Tuning a minibinder against a Desulforamulus DNA polymerase beta domain protein

The binder covers a surface of mixed character on its target, the DNA polymerase beta domain protein region from Desulforamulus. A target helix presents hydrophobic side chains among acidic ones, and beside it lie beta strands and an aspartate-rich loop. Every structure and binding outcome described here is computed, and none comes from an experiment.

Target sequence: MDQLPVNITQALEAFCQELRLKLPDNIVEMRLFGSVAKGLAAPDSDIDVLIVLKNKNELAKEIILDTQVEINLKYNVFISIVLKSQNEFTYPIFRQSLFFRNLQEEGVRL

Starting binder, 65 residues: DEEYEEWLKELKKILRKAQDDDGVNLEELEEGLEKLAEENPEYREKIEKMMRVVLRTYRRQRRYQ

Folding the sequences together gives this model.
């Protein structure tokens, strides 16, 4: 994390702050994963973020998309979202996936 | 800048329309983004970057559903 380009760290801080402000009771957790979480970021690397919501409704999806676009453009980064509801995040088949194992091993809570 | 804010609104509209619950309509997305880039050539590079982000996001969500 301390080896990341400044624009990536600034983008992550702004992204999380905006979403918590705009979705104050709907975010269960946000977690960084992928190459950035492993400290392997290149300038054009995706910033992979998992967002778990209590309610994956259309308004929440719109807010997340709008914020993603704004931050990606402002900071010249590539935030990529995996969006799950709390129910989807707890499904046994999902929790047995390779993705979930990698998330548990390498994910960074935001 | 008012011009930046106006095309940003159009970009968000295109991206929302392409990301309905049945998945990404890639043809519609590409057509909308190309028209926006033609109307705003100074932002073409950013528009193309956003297309890549959207496609990567959709591929990851399909794979992890």
């Amino acid at each position: 994390m301390d080896q990341l380009p400044v624009n990536i760290t600034q983008a992550l801080e702004a992204f999380c702050q905006e979403l918590r402000l705009k979705l104050p009771d709907n975010i269960v957790e946000m977690r960084l994963f992928g190459s950035v979480a492993k400290g392997l970021a290149a300038p054009d690397s995706d910033i992979d973020v998992l967002i778990v919501l209590k309610n994956k409704n259309e308004l929440a999806k719109e807010i997340i998309l709008d914020t993603q676009v704004e931050i990606n453009l402002k900071y010249n980064v590539f935030i990529s979202i995996v969006l799950k509801s709390q129910n989807e995040f707890t499904y046994p088949i999902f929790r047995q996936s390779l993705f979930f194992r990698n998330l548990q091993e390498e994910g960074v809570r935001l | 800048d008012e011009e930046y804010e106006e095309w940003l609104k159009e970009l968000k509209k295109i991206l929302r329309k392409a990301q309905d619950d049945d998945g990404v309509n890639l043809e519609e997305l590409e057509e909308g983004l190309e028209k926006l880039a033609e109307e705003n050539p100074e932002y073409r590079e950013k528009i193309e970057k956003m297309m890549r982000v959207v496609l990567r996001t959709y591929r990851r969500q399909r794979r992890y559903q």

In the starting model, binder helix 1 lies along the target helix, near E62, D66, E70 and L73. Binder helix 3 runs from target V69 and L73 across F78 toward D46 and D48. Each candidate carries substitutions made in the parent sequence, meaning the best design so far, and is compared with it. Substitutions are carried forward only when a candidate outranks its parent.

1. The first candidate combines L to K at position 8, in helix 1, with K to L at position 49, in helix 3. Binder L8 grazes target V69, E70 and L73, while K49 hydrogen-bonds to target N76 and rests on F78. The predicted binding call is no change. The new K8 forms a salt bridge with target E70 and lies against L73, while L49 keeps the F78 contact without the hydrogen bond. Lysine's long hydrocarbon stem may stand in for leucine.

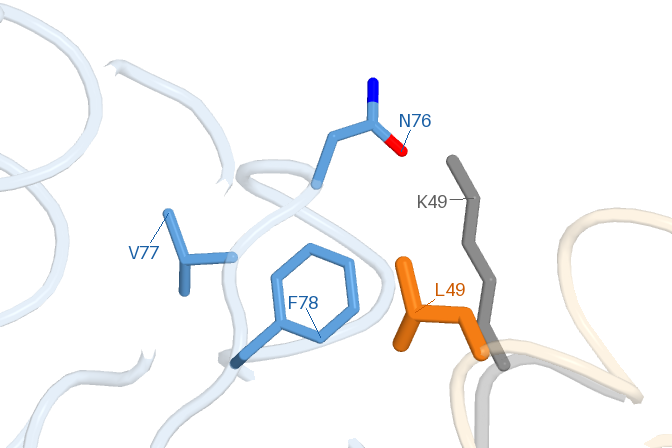
K to L at position 49 beside target N76, V77 and F78, with the old side chain in gray, the new one in orange and target residues in blue. Dashes in these pictures mark polar contacts in a single prediction; only those that persist from model to model count as bonds in the text.

2. K to L at position 49 now comes alone, replacing the lysine that meets target N76 and F78. Relative to the parent sequence, the candidate is modelled as an equivalent binder. L49 touches both residues, while binder T57 loses its hydrogen bond to target S80. Nonpolar contact seems sufficient at position 49, and comparison with candidate 1 suggests that lysine at position 8 is roughly neutral too.

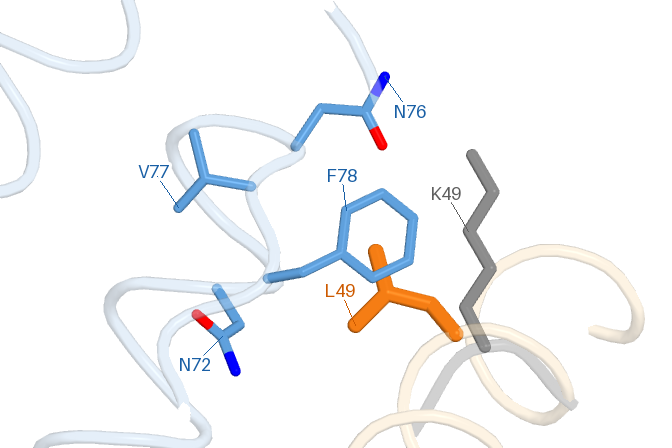
K to L at position 49, with target N72, N76, V77 and F78.

3. This candidate has V to L at position 53 and Q to S at position 61, both in helix 3. Binder V53 sits on target F78, and Q61 brushes target I81. With both applied, predicted binding is maintained. L53 leans on target N72 instead, S61 has no lasting contact, and binder R56 packs less closely with target D46. Leucine probably just trades one contact for another.

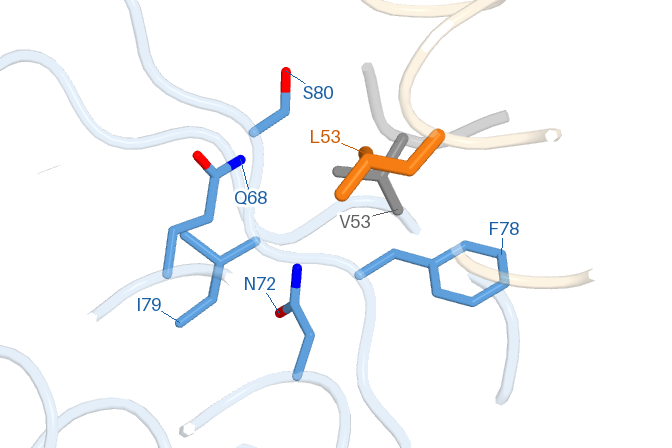
V to L at position 53 among target Q68, N72, F78, I79 and S80.

4. Next come T to F at position 57, in helix 3, and Y to K at position 64, in the tail. Binder T57 hydrogen-bonds to target S80, while Y64 lies against target V82 and F99 and makes a backbone hydrogen bond to K84. Versus the parent sequence, the candidate is predicted to bind worse. No reliable binding geometry emerges, so contacts cannot explain the result. Crowding by phenylalanine and loss of the tyrosine ring are both possible causes.

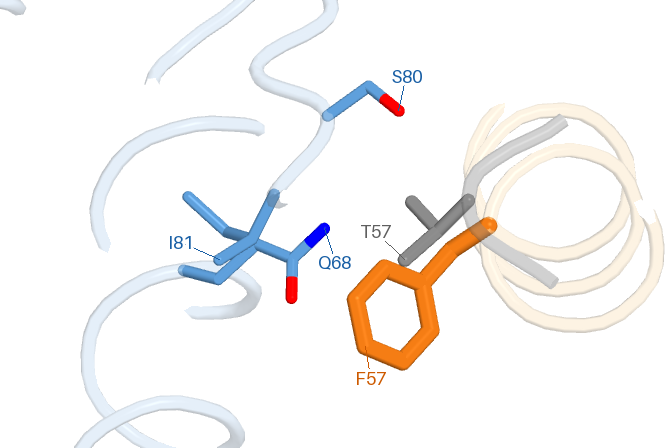
T to F at position 57 near target Q68, S80 and I81.

5. This candidate makes R to K substitutions at positions 16 and 56. In helix 1, R16 touches target E62 and pairs with D66, and in helix 3, R56 pairs with target D46. Computed binding strength is higher than for the parent sequence, so both are carried forward. K16 now pairs with target E58 and rests on L65, while K56 bridges target D46 and D48 and touches S80. Binder K12 gains contacts with target L65 and V69 and a salt bridge to D66, although some contacts elsewhere lapse. Charge is unchanged, so the gain likely reflects side-chain fit, and neither substitution can be credited alone.

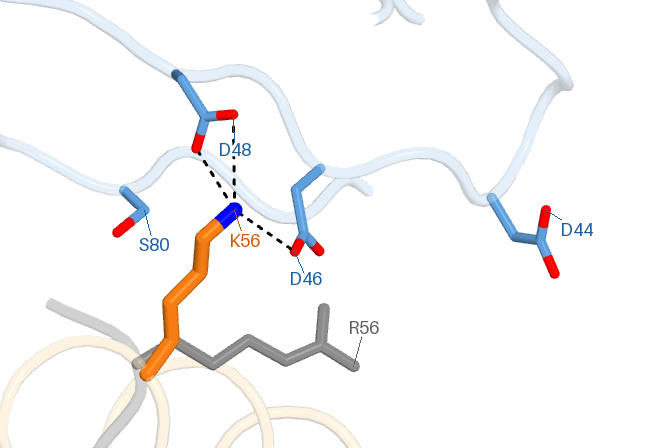
R to K at position 56, with target D44, D46, D48 and S80.

6. Q to N at position 61 shortens a side chain that has no persistent target contact in this parent. Put simply, the binder is expected to stick less tightly. N61 finds no partner either, while binder K12 loses its salt bridge to target E70 and K16 leaves target L65. The effect may be indirect, since contacts at position 61 do not account for it.

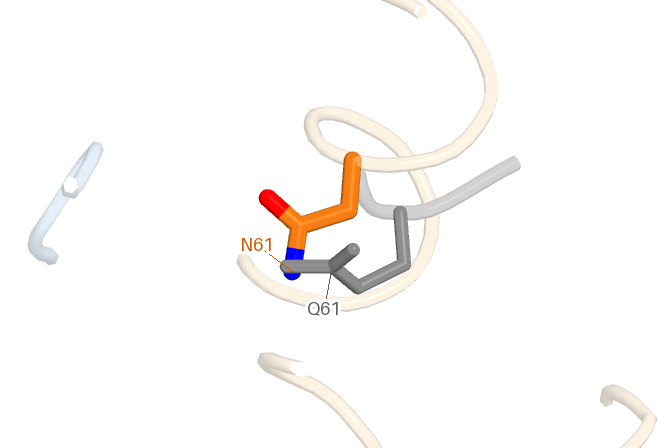
Q to N at position 61, with no target residue near enough to draw.

7. K to A at position 12, in helix 1, is paired with K to R at position 56. Binder K12 lies across target L65 and V69 and forms salt bridges with D66 and E70, while K56 pairs with target D46 and D48. The predicted binding call is a large loss. The complex cannot be modelled with confidence. Alanine lacks both the reach and the charge of K12, a plausible cause, though the pair does not isolate it.

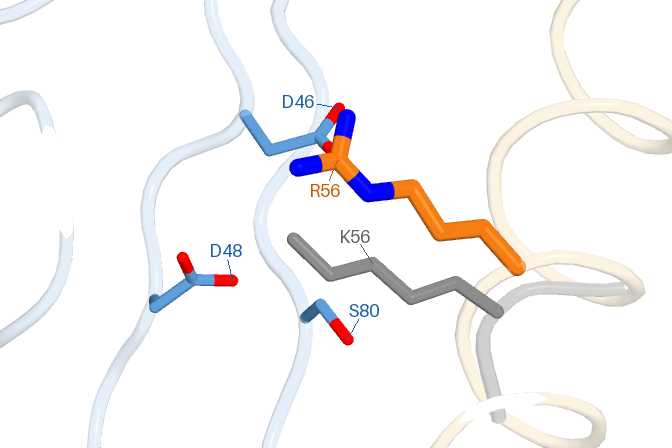
K to R at position 56, overlaid on the parent's pose beside target D46, D48 and S80.

8. Here L to N at position 8 accompanies K to R at position 56. Binder L8 lightly touches target V69 and L73, and K56 meets target D46, D48 and S80. Relative to the parent sequence, this is predicted to be a much poorer binder. Its placement is again uncertain. Asparagine is short, polar and a weak helix former, so it may unsettle helix 1, but its share of the loss is unknown.

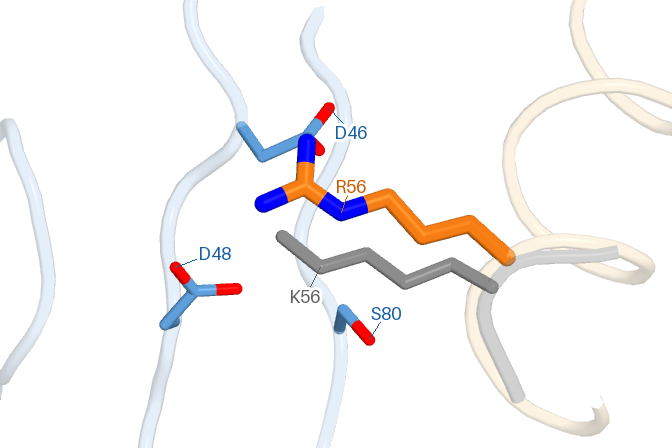
K to R at position 56 in this candidate, laid onto the parent's pose with target D46, D48 and S80.

9. V to A at position 53 trims the side chain resting on target F78. With this applied, modelled binding is greatly reduced. A53 still touches F78, and binder T57 gains hydrogen bonds to target S80 and the I81 backbone. However, binder K12, K16 and R60 lose their links to target L65, E58 and S80, respectively. Since leucine is tolerated in candidate 3, position 53 probably needs enough hydrophobic bulk to seat the binder.

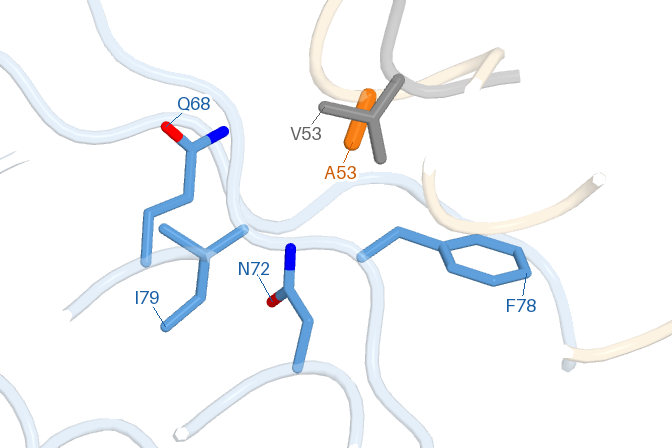
V to A at position 53 among target Q68, N72, F78 and I79.

10. K to S at position 16 replaces the lysine that pairs with target E58 and lies on L65. Versus the parent sequence, the candidate is predicted to bind far worse. S16 only grazes L65, and binder K12 loses that contact too, although binder Y64 regains target V82 and K84. Serine is short and uncharged, so it presumably can neither cover the leucine nor attract the glutamate.

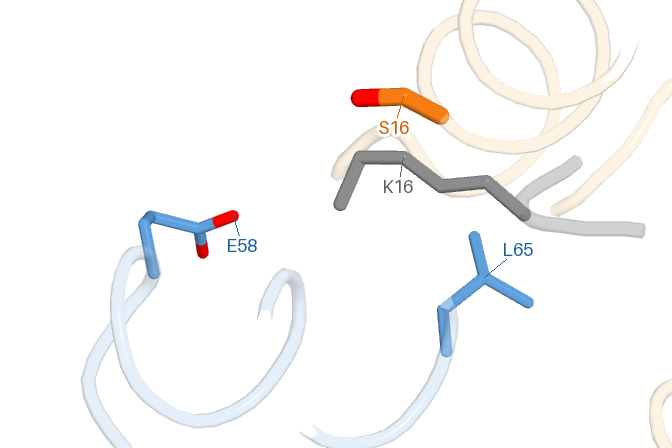
K to S at position 16, with target E58 and L65.

11. This candidate makes L to I substitutions at positions 8 and 15 of helix 1. Binder L8 skims target V69 and L73, and L15 sits against target L65. Computed binding strength is lower than for the parent sequence. I8 packs against target L73 and I15 keeps L65, but binder K12 leaves L65 and K16 loses its salt bridge to target E58. Isoleucine branches next to the backbone, which may alter how the helix sits.

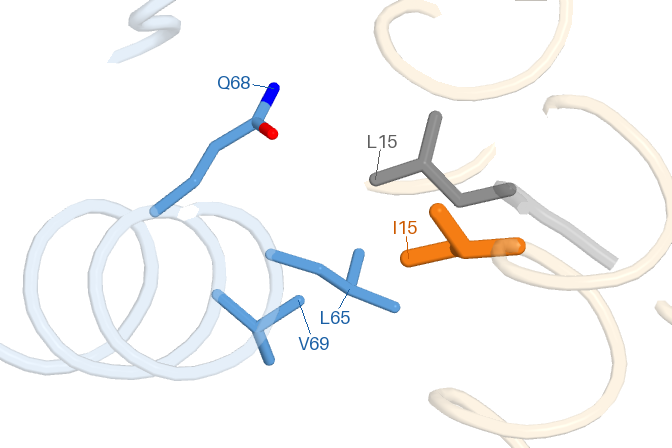
L to I at position 15 near target L65, Q68 and V69.

12. L to I at position 11 comes with D to A at position 20, both in helix 1. Binder L11 brushes target V69, and D20 sits near the similarly charged target E58. Put simply, the binder is expected to stick far less tightly. Neither new residue holds a target contact, and the binder shifts, with W7 leaving target L73 and K12 leaving target L65 and V69. Any relief of charge repulsion seems outweighed by this rearrangement, which either substitution could cause.

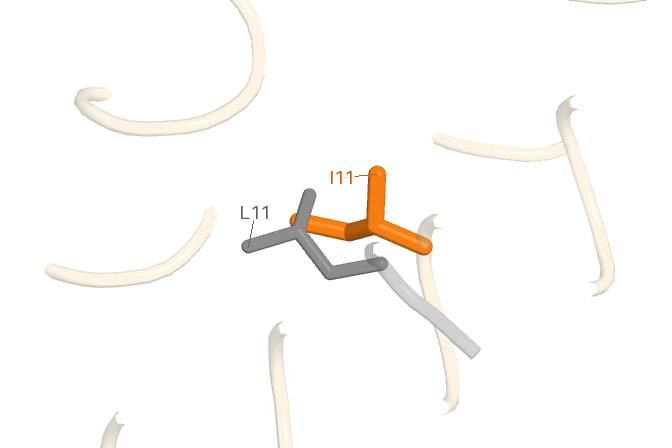
L to I at position 11, with the parent laid onto the new pose and no target residue near enough to draw.

13. Next are K to F at position 56 and Y to L at position 64. Binder K56 pairs with target D46 and D48, while Y64 lightly touches target K84 and F99. The predicted binding call is a loss. F56 contacts only target S80, and L64 just reaches target K84. An aromatic ring cannot replace the salt bridges, a likely cost, although the tail substitution may contribute.

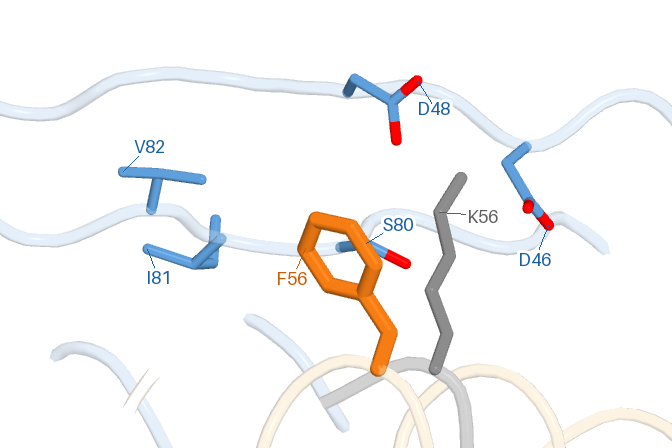
K to F at position 56, with target D46, D48, S80, I81 and V82.

14. Y to H at position 4, in helix 1, joins K to E at position 56. Binder Y4 grazes target L73, and K56 bridges target D46 and D48. Relative to the parent sequence, the candidate is modelled as a much poorer binder. There is no dependable complex to inspect. Glutamate would put a negative charge beside the target aspartates, so repulsion is a reasonable inference, with histidine's role unresolved.

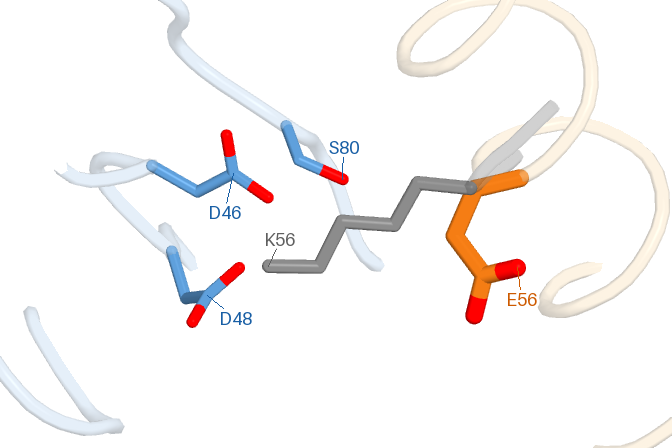
K to E at position 56 beside target D46, D48 and S80.

15. This candidate combines K to R at position 56 with Q to N at position 61. Binder K56 meets target D46, D48 and S80, whereas Q61 has no stable partner. With both applied, predicted binding is enhanced, and the candidate becomes the parent sequence. R56 keeps the lysine's contacts, N61 hydrogen-bonds to the backbone of target I81, and binder L8 settles onto target V69. Because N61 alone is unfavorable in candidate 6, arginine may position helix 3 so that asparagine can reach the strand. The result also points toward positions 12 and 8 as the sources of the losses in candidates 7 and 8.

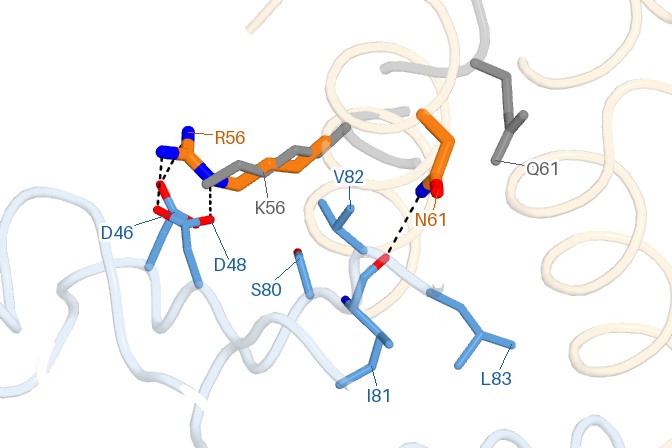
K to R at position 56 and Q to N at position 61, with target D46, D48 and S80 through L83.

16. V to S at position 53 is paired with R to S at position 56. Binder V53 rests on target F78, and R56 forms salt bridges with target D46 and D48. Versus the parent sequence, the candidate is predicted to bind far worse. S53 hydrogen-bonds to target Q68, N72 and the I79 backbone, and S56 to target S80. Such bonds largely replace bonds to water, so they probably cannot repay the lost packing and charge pairing.

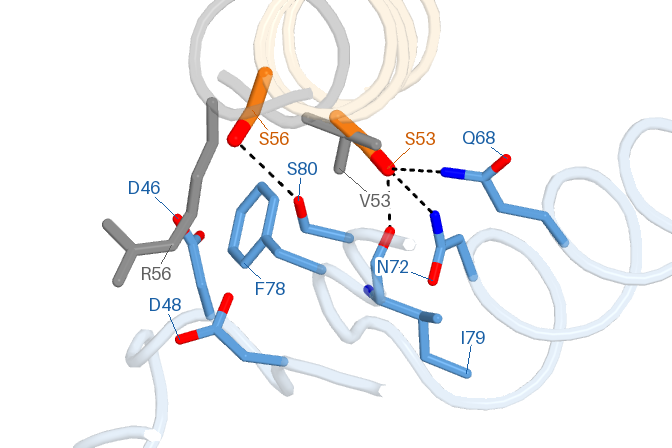
V to S at position 53 and R to S at position 56, with target D46, D48, Q68, N72, F78, I79 and S80.

17. Q to I at position 19, in helix 1, accompanies R to V at position 60, in helix 3. Binder Q19 skims target I81 and L83, while R60 lies against target F33 and V82 and pairs with D48. Computed binding strength is far lower than for the parent sequence. I19 meets target L65, V60 retains only target V82, and binder K12 loses target L65 and its salt bridge to D66. Valine may be too short for its site, or isoleucine may displace helix 1.

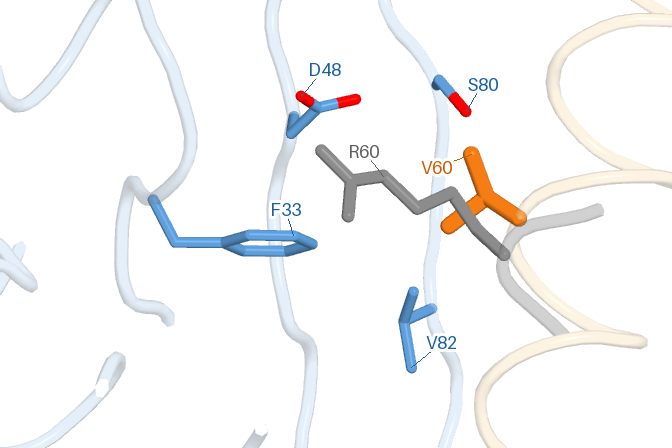
R to V at position 60 among target F33, D48, S80 and V82.

18. Here K to Y at position 12 comes with R to I at position 52, in helix 3. Binder K12 covers target L65 and V69 and pairs with D66. Binder R52 pairs with target D46, hydrogen-bonds to the D44 backbone and touches F78. Put simply, the binder is expected to stick far less tightly. Its position is too uncertain to assign contacts. Both substitutions remove a positive charge facing an acidic residue, so either or both could be responsible.

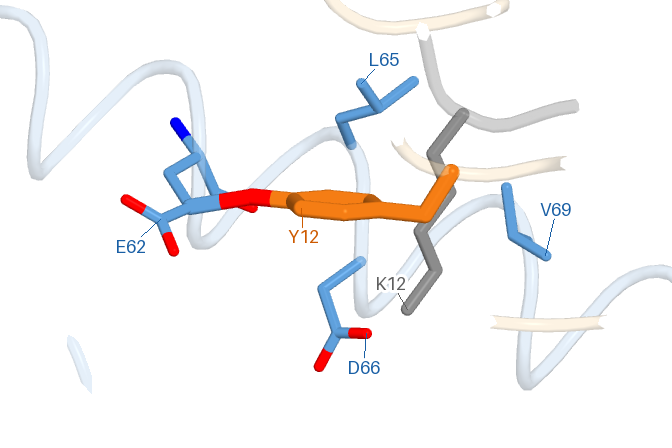
K to Y at position 12 near target E62, L65, D66 and V69.

19. R to L at position 60 replaces the arginine that touches target F33 and V82 and pairs with D48. The predicted binding call is a gain, and the substitution is kept. L60 packs against target F33, D48 and V82 without a salt bridge. Binder K49 also settles against target N76, and Y64 regains its backbone hydrogen bond to target K84. Leucine reaches further than valine and likely suits this hydrophobic patch, while binder R56 still supplies a countercharge for D48.

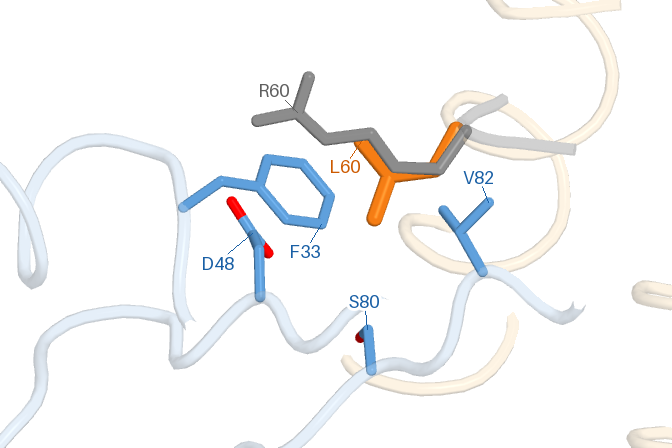
R to L at position 60 among target F33, D48, S80 and V82.

Candidate 19 is the best design overall, with a confidently modelled interface and far better predicted binding than the start. It carries R to K at position 16, R to L at position 60 and Q to N at position 61, and position 56 has returned to its original arginine.

Final binder: DEEYEEWLKELKKILKKAQDDDGVNLEELEEGLEKLAEENPEYREKIEKMMRVVLRTYRLNRRYQ

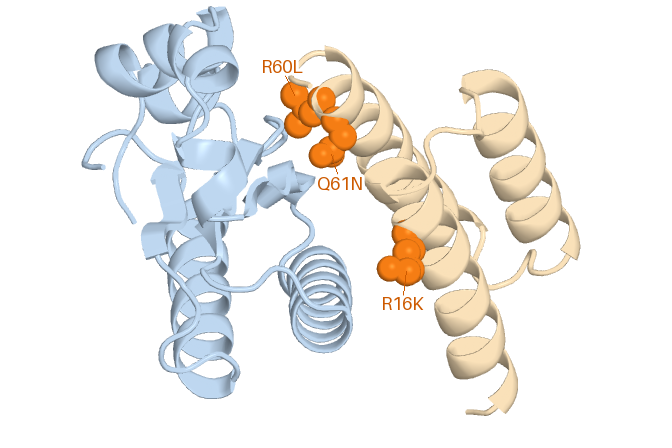
The final complex, with the target in pale blue, the binder in pale orange and side chains that differ from the start as orange spheres.

Along binder helix 1, the predictions favor lysines at positions 12 and 16, whose stems cover the target's L65 and V69 patch while their charged tips reach D66 and E58. Binder W7, L8 and L15, with M50 from helix 3, add hydrophobic contact along the same target helix.

Along helix 3, they favor positive charge at positions 52 and 56 facing the target aspartates, and a hydrophobic residue at least as large as valine at position 53. Leucine suits position 60, against target F33 and V82. Asparagine at position 61 reaches the target backbone, but is favored only together with arginine at position 56. Position 49 accepts lysine or leucine.

The predictions disfavor small side chains at positions 16 and 53. On the less certain evidence of paired substitutions, they also disfavor removing the positive charge at position 12, 52 or 56, and introducing isoleucine at the helix 1 positions tried.